# Minibinder variants against a Chryseobacterium carboxypeptidase regulatory-like domain-containing protein

The target was a carboxypeptidase regulatory-like domain-containing protein from Chryseobacterium.

Target sequence: MKKIILFTVLLFSSLTFSQKISILDEETRSPIPYAKLILKDKDYYKNTEENGQAQLENTEEISEIQFFGYENLKVEKYQTVYLLKPKFTEIEEVEISKPTFSENFKIGKIEKSSTFFGARTTMWSVGKEIKILNFPKKRLYVKSLKFSSRLNEKHSATIKVNFYYNENGLPGHIYKSMIITCFKNKKYTEYIVQKPFAFPKEGVIIGFEWIFNNENAYQKKTLIQGKTELVIAHEPLIGAINENSNNFITGSISNGDWVFTNVSSSSIGNIAIQLELTN

Starting binder: MLYFVAILSLYYDKEEGSYFLVAKARDENGEIVVREFEVPPDEDSDDDDEVILNLFGITIVRKRR

Predicted complex (target, then binder):
Amino acid sequence: MKKIILFTVLLFSSLTFSQKISILDEETRSPIPYAKLILKDKDYYKNTEENGQAQLENTEEISEIQFFGYENLKVEKYQTVYLLKPKFTEIEEVEISKPTFSENFKIGKIEKSSTFFGARTTMWSVGKEIKILNFPKKRLYVKSLKFSSRLNEKHSATIKVNFYYNENGLPGHIYKSMIITCFKNKKYTEYIVQKPFAFPKEGVIIGFEWIFNNENAYQKKTLIQGKTELVIAHEPLIGAINENSNNFITGSISNGDWVFTNVSSSSIGNIAIQLELTN
Amino acid sequence: MLYFVAILSLYYDKEEGSYFLVAKARDENGEIVVREFEVPPDEDSDDDDEVILNLFGITIVRKRR
Repeated sequence: MKKIILFTVLLFSSLTFSQKISILDEETRSPIPYAKLILKDKDYYKNTEENGQAQLENTEEISEIQFFGYENLKVEKYQTVYLLKPKFTEIEEVEISKPTFSENFKIGKIEKSSTFFGARTTMWSVGKEIKILNFPKKRLYVKSLKFSSRLNEKHSATIKVNFYYNENGLPGHIYKSMIITCFKNKKYTEYIVQKPFAFPKEGVIIGFEWIFNNENAYQKKTLIQGKTELVIAHEPLIGAINENSNNFITGSISNGDWVFTNVSSSSIGNIAIQLELTN
Repeated sequence: MLYFVAILSLYYDKEEGSYFLVAKARDENGEIVVREFEVPPDEDSDDDDEVILNLFGITIVRKRR
């Protein structure tokens, strides 16, 4: 009788294993790496791996799937494969004066970091407003970005970098988003933009969004009340420098959307970001 | 239970010997509140890093010299 009950409980427990799902481009059927899975009634999201797949626990139900450049997909029922529709490509601005890319200059400060921001289990974002006070009469384009980064365990890790329109010092809509790979033993991550994109006259907000998947997850030894425990954390760490924090921004997820607030004061400095701009 | 929304201020108080976090958070009724927390002692620190903040599933570390 007791052994039969134990077998029944074990068999029942085995029915709660995680399930694999795939996210694909609807047109090409190519996998969509690092897509964001908004989970119903959860205070966290998950991201797909490089192969466009994710594992879901039996308590996890997708409510929406998001990736920059695609229409958001509201999910009403479980599927093993989901398809995202690419957004229409906007027509290039007709009024771009003939770009010369004749001058390059840098904005923002980068130096050796001693303070770093990280994510363990909480979906948060750190960001920075960058603007040019005497904006030139020519259009400016982002050619590259450089930021301070550090990995603890993994050889490499990914992070999402979002460029938001600047709405009075807070993030507006995302107008550019990219997945950037950071490497262990590199103090800085530099990303060369494949196609330079606009730096608006009002400036930008640059936000860092951690990618919560198996690729970036690692276990960390932590002392909790005198006992060593293993907790989950996510690569990478994002470095700070000793700089005024007036334009430092933090945010969290609320109903699937980021909600941001300015940091009024901080003794830990500001995010180490530098842009290379061209005209 | 409180859910993290944003950091409003993070400062070191020399007399207390502690970092203090002023955060915007959401309570279980969905209402936004502002709370001040004394940051717990440096339990996660190791020889290479000082943990400045380890609350709400977020972390901030500083390299030791």

All structures and outcomes here were computed predictions, and no affinity was measured.

## 1. A25L

A25L was predicted to improve binding greatly over the starting design. Position 25, in the binder's second strand, had no steady target contact as alanine or leucine, although binder Y12 gained a hydrogen bond to target S267. The larger side chain may have firmed up the binder's own fold, but the contacts hardly explained so large a gain. This mutant became the incumbent.

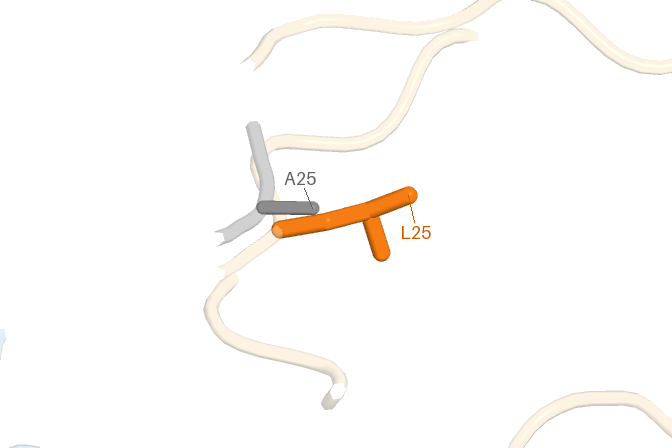
A25L, with the old side chain gray and the new one orange; target residues, blue in these close-ups, are too distant to appear. Each close-up shows one of several predicted models, with close polar atoms joined by dashes; the text counts only contacts that most of the models share.

## 2. I58L

With I58L, the binder was expected to hold the target more loosely than the incumbent did. In the fifth strand, isoleucine had packed against target T122 and W124, whereas leucine reached only W124. The two are isomers, so the loss probably came from shape, with leucine branching one carbon farther from the backbone. I58 stayed.

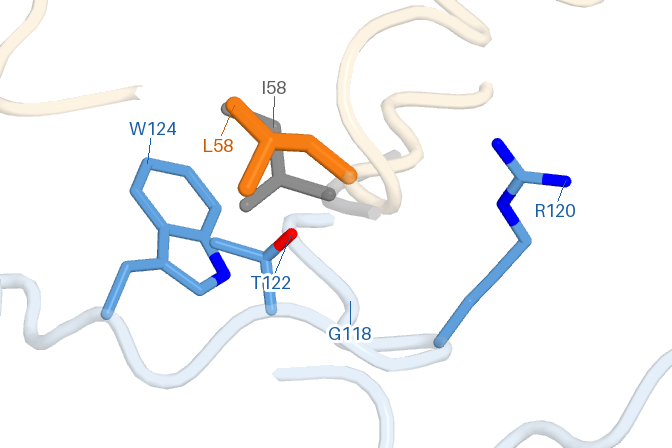
I58L beside target G118, R120, T122 and W124.

## 3. L10I, R26K, N54Q and V61I

Together, these four changes signalled a possible loss of affinity. Binder I10, in the first strand, kept the leucine's contacts, and I61, in the fifth, added packing against target F116 and L237. However, K26 in the second strand lacked the arginine's salt bridge to target D43, and Q54 in the fourth lacked the asparagine's hydrogen bond to target R120. The polar losses may have outweighed the extra packing, though no single change could be blamed. None was kept.

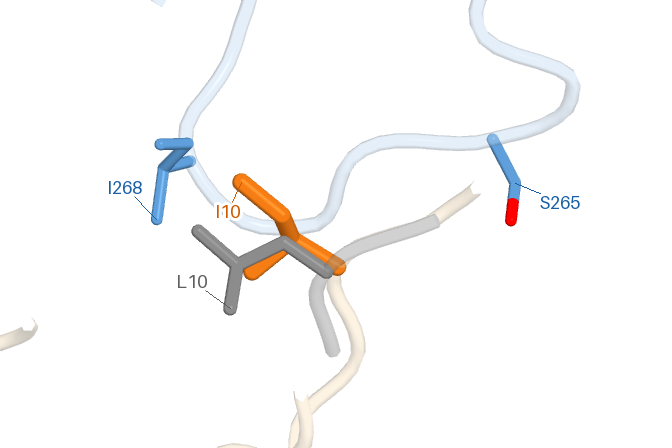
L10I beside target S265 and I268.

## 4. D46F

Predicted binding with D46F was about level with the incumbent's. This loop position made no lasting target contact as either an acid or an aromatic, which probably explained its tolerance. Neighbouring binder D47 gained a salt bridge to target K220 without evident benefit, and the incumbent stood.

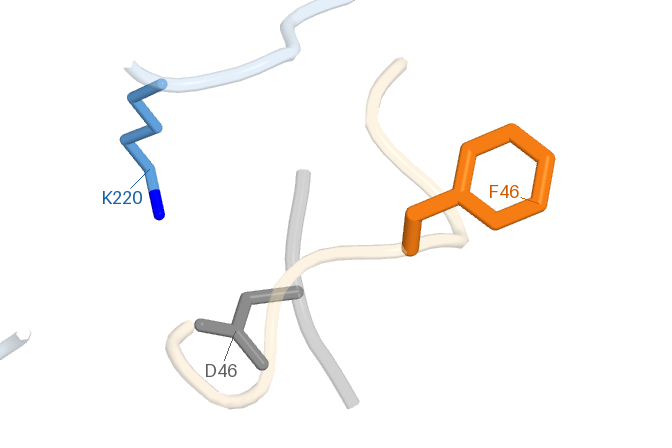
D46F with target K220.

## 5. L8F and F56M

The mutant carrying L8F and F56M was modelled as a looser binder. L8, in the first strand, had packed on target T261 and formed backbone hydrogen bonds with S264, while phenylalanine only grazed V263, S264 and S265. Binder S9 also lost its hydrogen bond to target S265. In the loop, M56 preserved the backbone bond to target T122. This suggested that the ring at position 8 fitted poorly, but neither change was tested alone, and both were dropped.

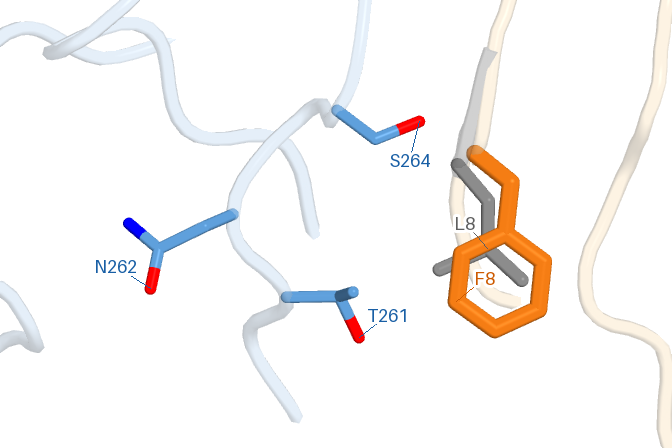
L8F beside target T261, N262 and S264.

## 6. F4Y

F4Y pointed to a large predicted drop in affinity. In the first strand, F4 had packed against target W124 and S252. Tyrosine kept that packing, reached T122 and hydrogen-bonded to T250, but the backbone bond from position 4 to S252 disappeared. So did the backbone pairing of binder V5 with S252 and the bond from binder K24 to target T261. Accommodating the hydroxyl probably pulled the strand out of place, so F4 stayed.

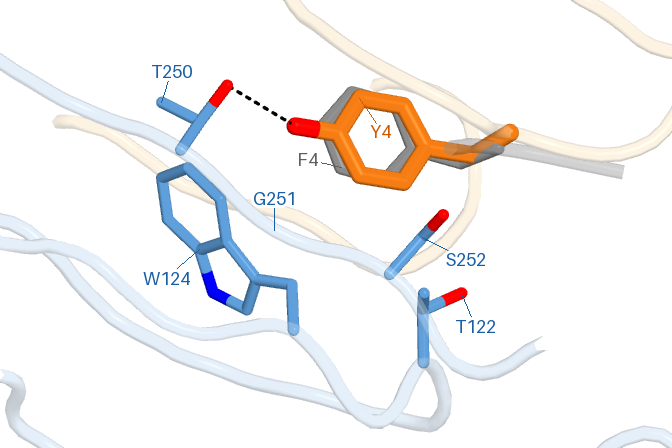
F4Y among target T122, W124, T250, G251 and S252.

## 7. I7L and L10F

Binding was predicted to improve with I7L and L10F, both in the first strand. Position 7 kept its backbone bond to target T250, while its packing moved from W124 to T250 and V263. F10, like the leucine, paired with the backbone of target S265 and S267 and lay against I268. Elsewhere, binder K63 gained packing on target R150, and binder I52 lost touch with target I268. The hydrophobic fit may have been better overall, but the credit could not be divided. Both changes entered the incumbent.

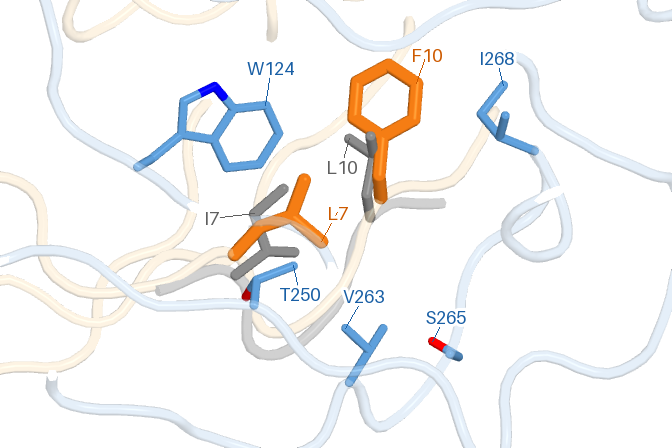
I7L and L10F with target W124, T250, V263, S265 and I268.

## 8. I58V

Once I58V was introduced, the binder was expected to bind far more loosely. Valine still touched target T122 and W124, and binder V61 gained packing on target F116, so the contacts alone did not explain the drop. Valine is one carbon smaller and may have underfilled the site. Taken with I58L, this suggested that both the size and the branching of isoleucine mattered, and it was retained.

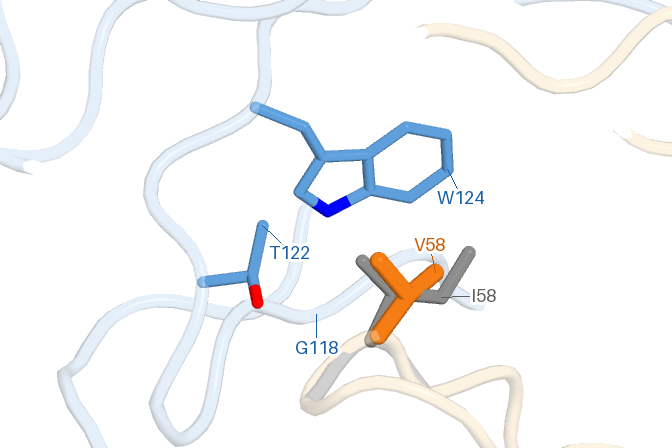
I58V beside target G118, T122 and W124.

## 9. F56Q and G57M

F56Q with G57M indicated a steep loss of computed affinity. In the loop before the fifth strand, G57 had made backbone hydrogen bonds with target R120, T121 and T122, and the backbone of F56 had bonded to T122. The mutant took a different pose, with Q56 resting on R120 and M57 making no steady contact. Such a close backbone approach may require glycine, although the pair did not isolate that effect. Both changes were discarded.

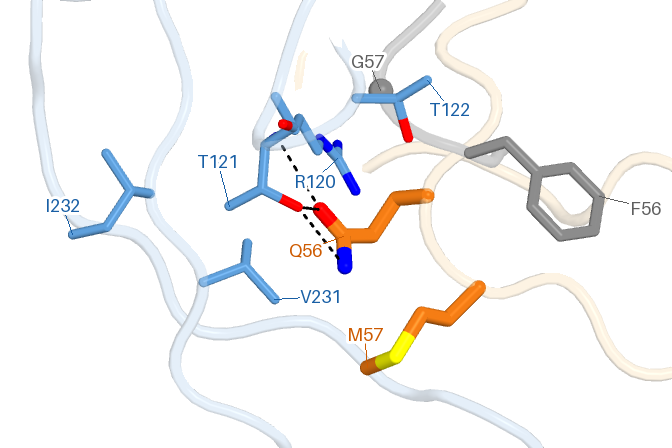
F56Q and G57M near target R120, T121, T122, V231 and I232, with the old binder laid onto the new pose.

## 10. E43D and I58E

Predicted binding weakened sharply with E43D and I58E. The binder's loop residue E43 had packed on target L223, but the shorter aspartate only brushed K221. E58 gave up the packing on target T122 and W124 and scarcely reached T121, and the pose changed. A carboxylate is costly to bury against tryptophan, making I58E the likelier cause, though E43D may have contributed. Neither was carried forward.

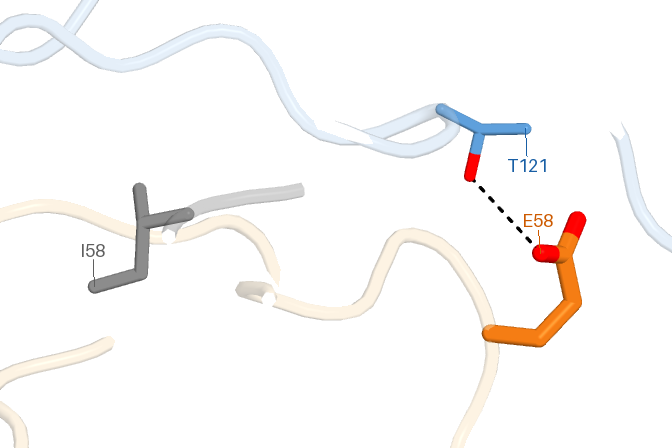
I58E near target T121, with the old binder laid onto the new pose.

## 11. F10H

The F10H mutant was modelled to bind much more loosely. Histidine still packed on target I268 and bonded to S267, but the backbone pairing with S265 was lost, as was the bond from binder S9 to that residue's backbone. Leucine and phenylalanine had both served here, so the polar ring was probably a poor partner for I268. F10 remained.

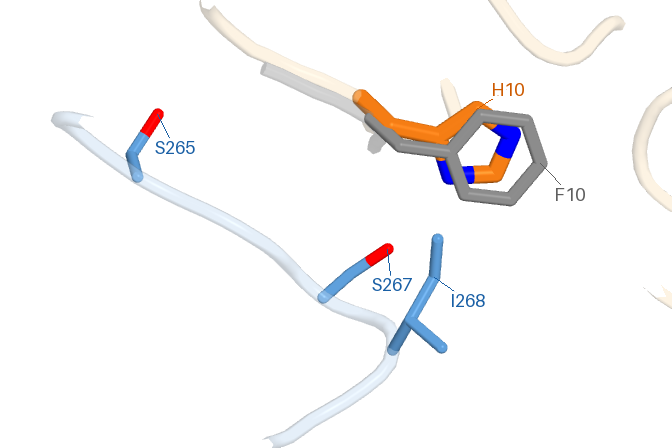
F10H beside target S265, S267 and I268.

## 12. S9P

S9P raised the prospect of a large affinity loss. Serine had hydrogen-bonded to target S265, whereas proline made only glancing contact with V263 and S264. Farther along the first strand, binder F4 and V5 lost backbone bonds to target S252, and binder L8 came off target T261. Proline lacks an amide hydrogen and restricts the backbone, so it probably distorted the whole strand. It was not kept.

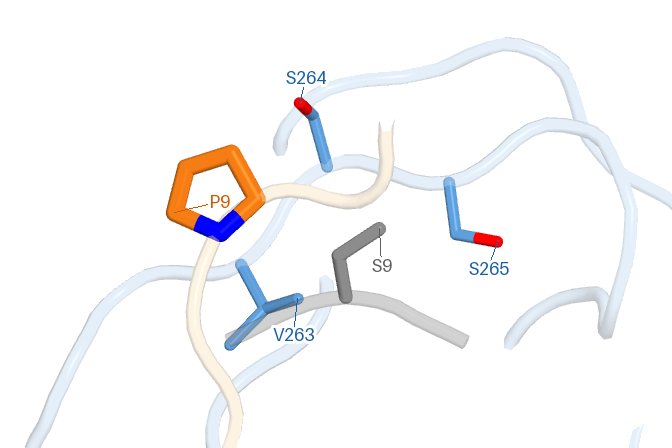
S9P beside target V263, S264 and S265.

## 13. R26Q

R26Q weakened predicted binding relative to the incumbent. In this incumbent, R26 made only marginal contact with target S254, while glutamine formed a hydrogen bond to it, so the contacts did not explain the result. Lysine at this position had also been part of a weaker mutant, and arginine stayed.

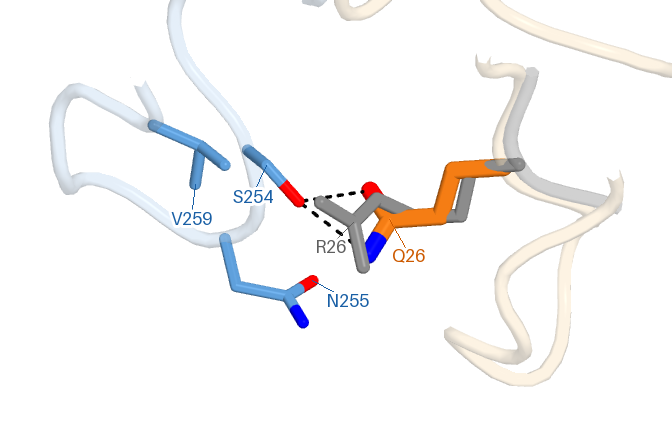
R26Q beside target S254, N255 and V259.

## 14. S9D, L53I, L55K and R62Q

With these four changes, the binder was expected to bind more tightly. D9 gave up the serine's hydrogen bonds to target S265 and only skimmed S267 and I268. Positions 53 and 55, in the fourth strand, had no steady target contact before or after. In the fifth strand, Q62 hydrogen-bonded to target T115, which arginine had hardly reached. Binder L7 also shifted from target T250 and V263 onto F117, W124 and I268.

The new bond and more hydrophobic surroundings for L7 may have helped, but no change was isolated. All four joined the incumbent.

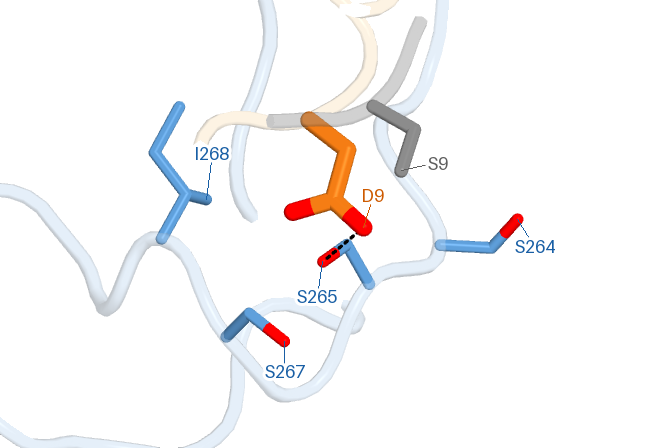
S9D near target S264, S265, S267 and I268.

## 15. D49N

D49N appeared to leave predicted affinity about the same. Neither residue at this loop position held a steady target contact, so removing the charge probably mattered little. The incumbent kept D49.

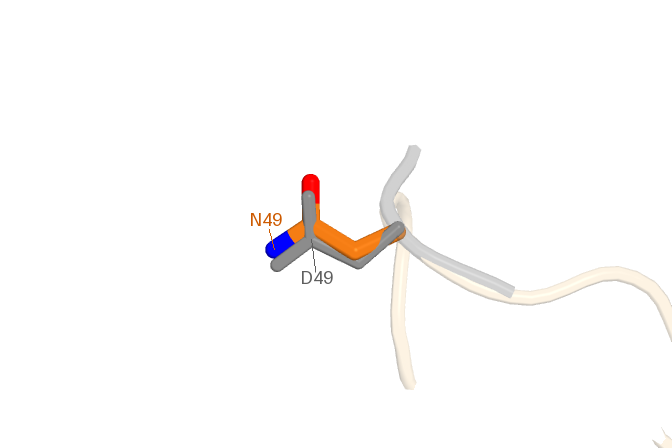
D49N, with no target residue close enough to be drawn.

## The final design and what the predictions favor

Mutant 14 was the best overall, with a confidently modelled interface and far better predicted binding than the start. It carried I7L, S9D, L10F, A25L, L53I, L55K and R62Q.

Final binder: MLYFVALLDFYYDKEEGSYFLVAKLRDENGEIVVREFEVPPDEDSDDDDEVIINKFGITIVQKRR

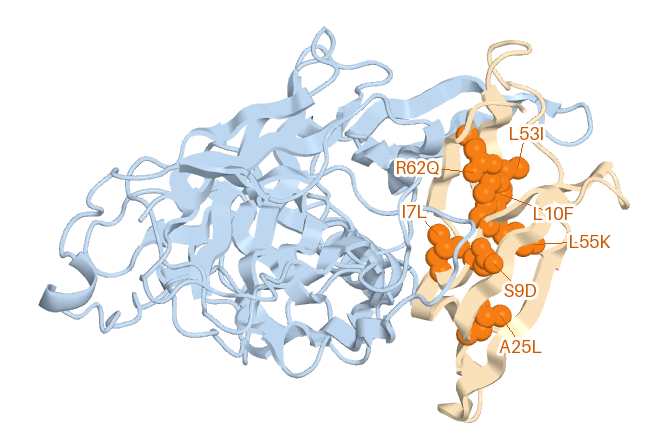
The final complex, with the target pale blue, the binder pale orange and side chains that differ from the start as orange spheres.

The predictions favored a binder that paired with the target's backbone along two strands. Binder V5 bonded to target S252, while T59, V61 and K63 bonded to target G118, F116 and S114. The adjoining loop held target R120 to T122 through binder G57, which was best left as glycine.

Hydrophobic side chains of the right shape completed the interface: phenylalanine at 4 and isoleucine at 58 against target T122 and W124, leucine at 7 against F117, W124 and I268, isoleucine at 60 against F117, and phenylalanine at 10 against I268. Polar support came from binder K24, E50 and Q62, meeting target T261, R150 and T115. Away from the contacts, leucine was strongly preferred to alanine at 25, while loop positions 46 and 49 tolerated change.

The predictions argued against a hydroxyl on the ring at 4, proline at 9, histidine at 10, glutamine at 26 and every replacement tried at 58. A new side-chain contact was no sure gain, especially when backbone pairing was lost alongside it.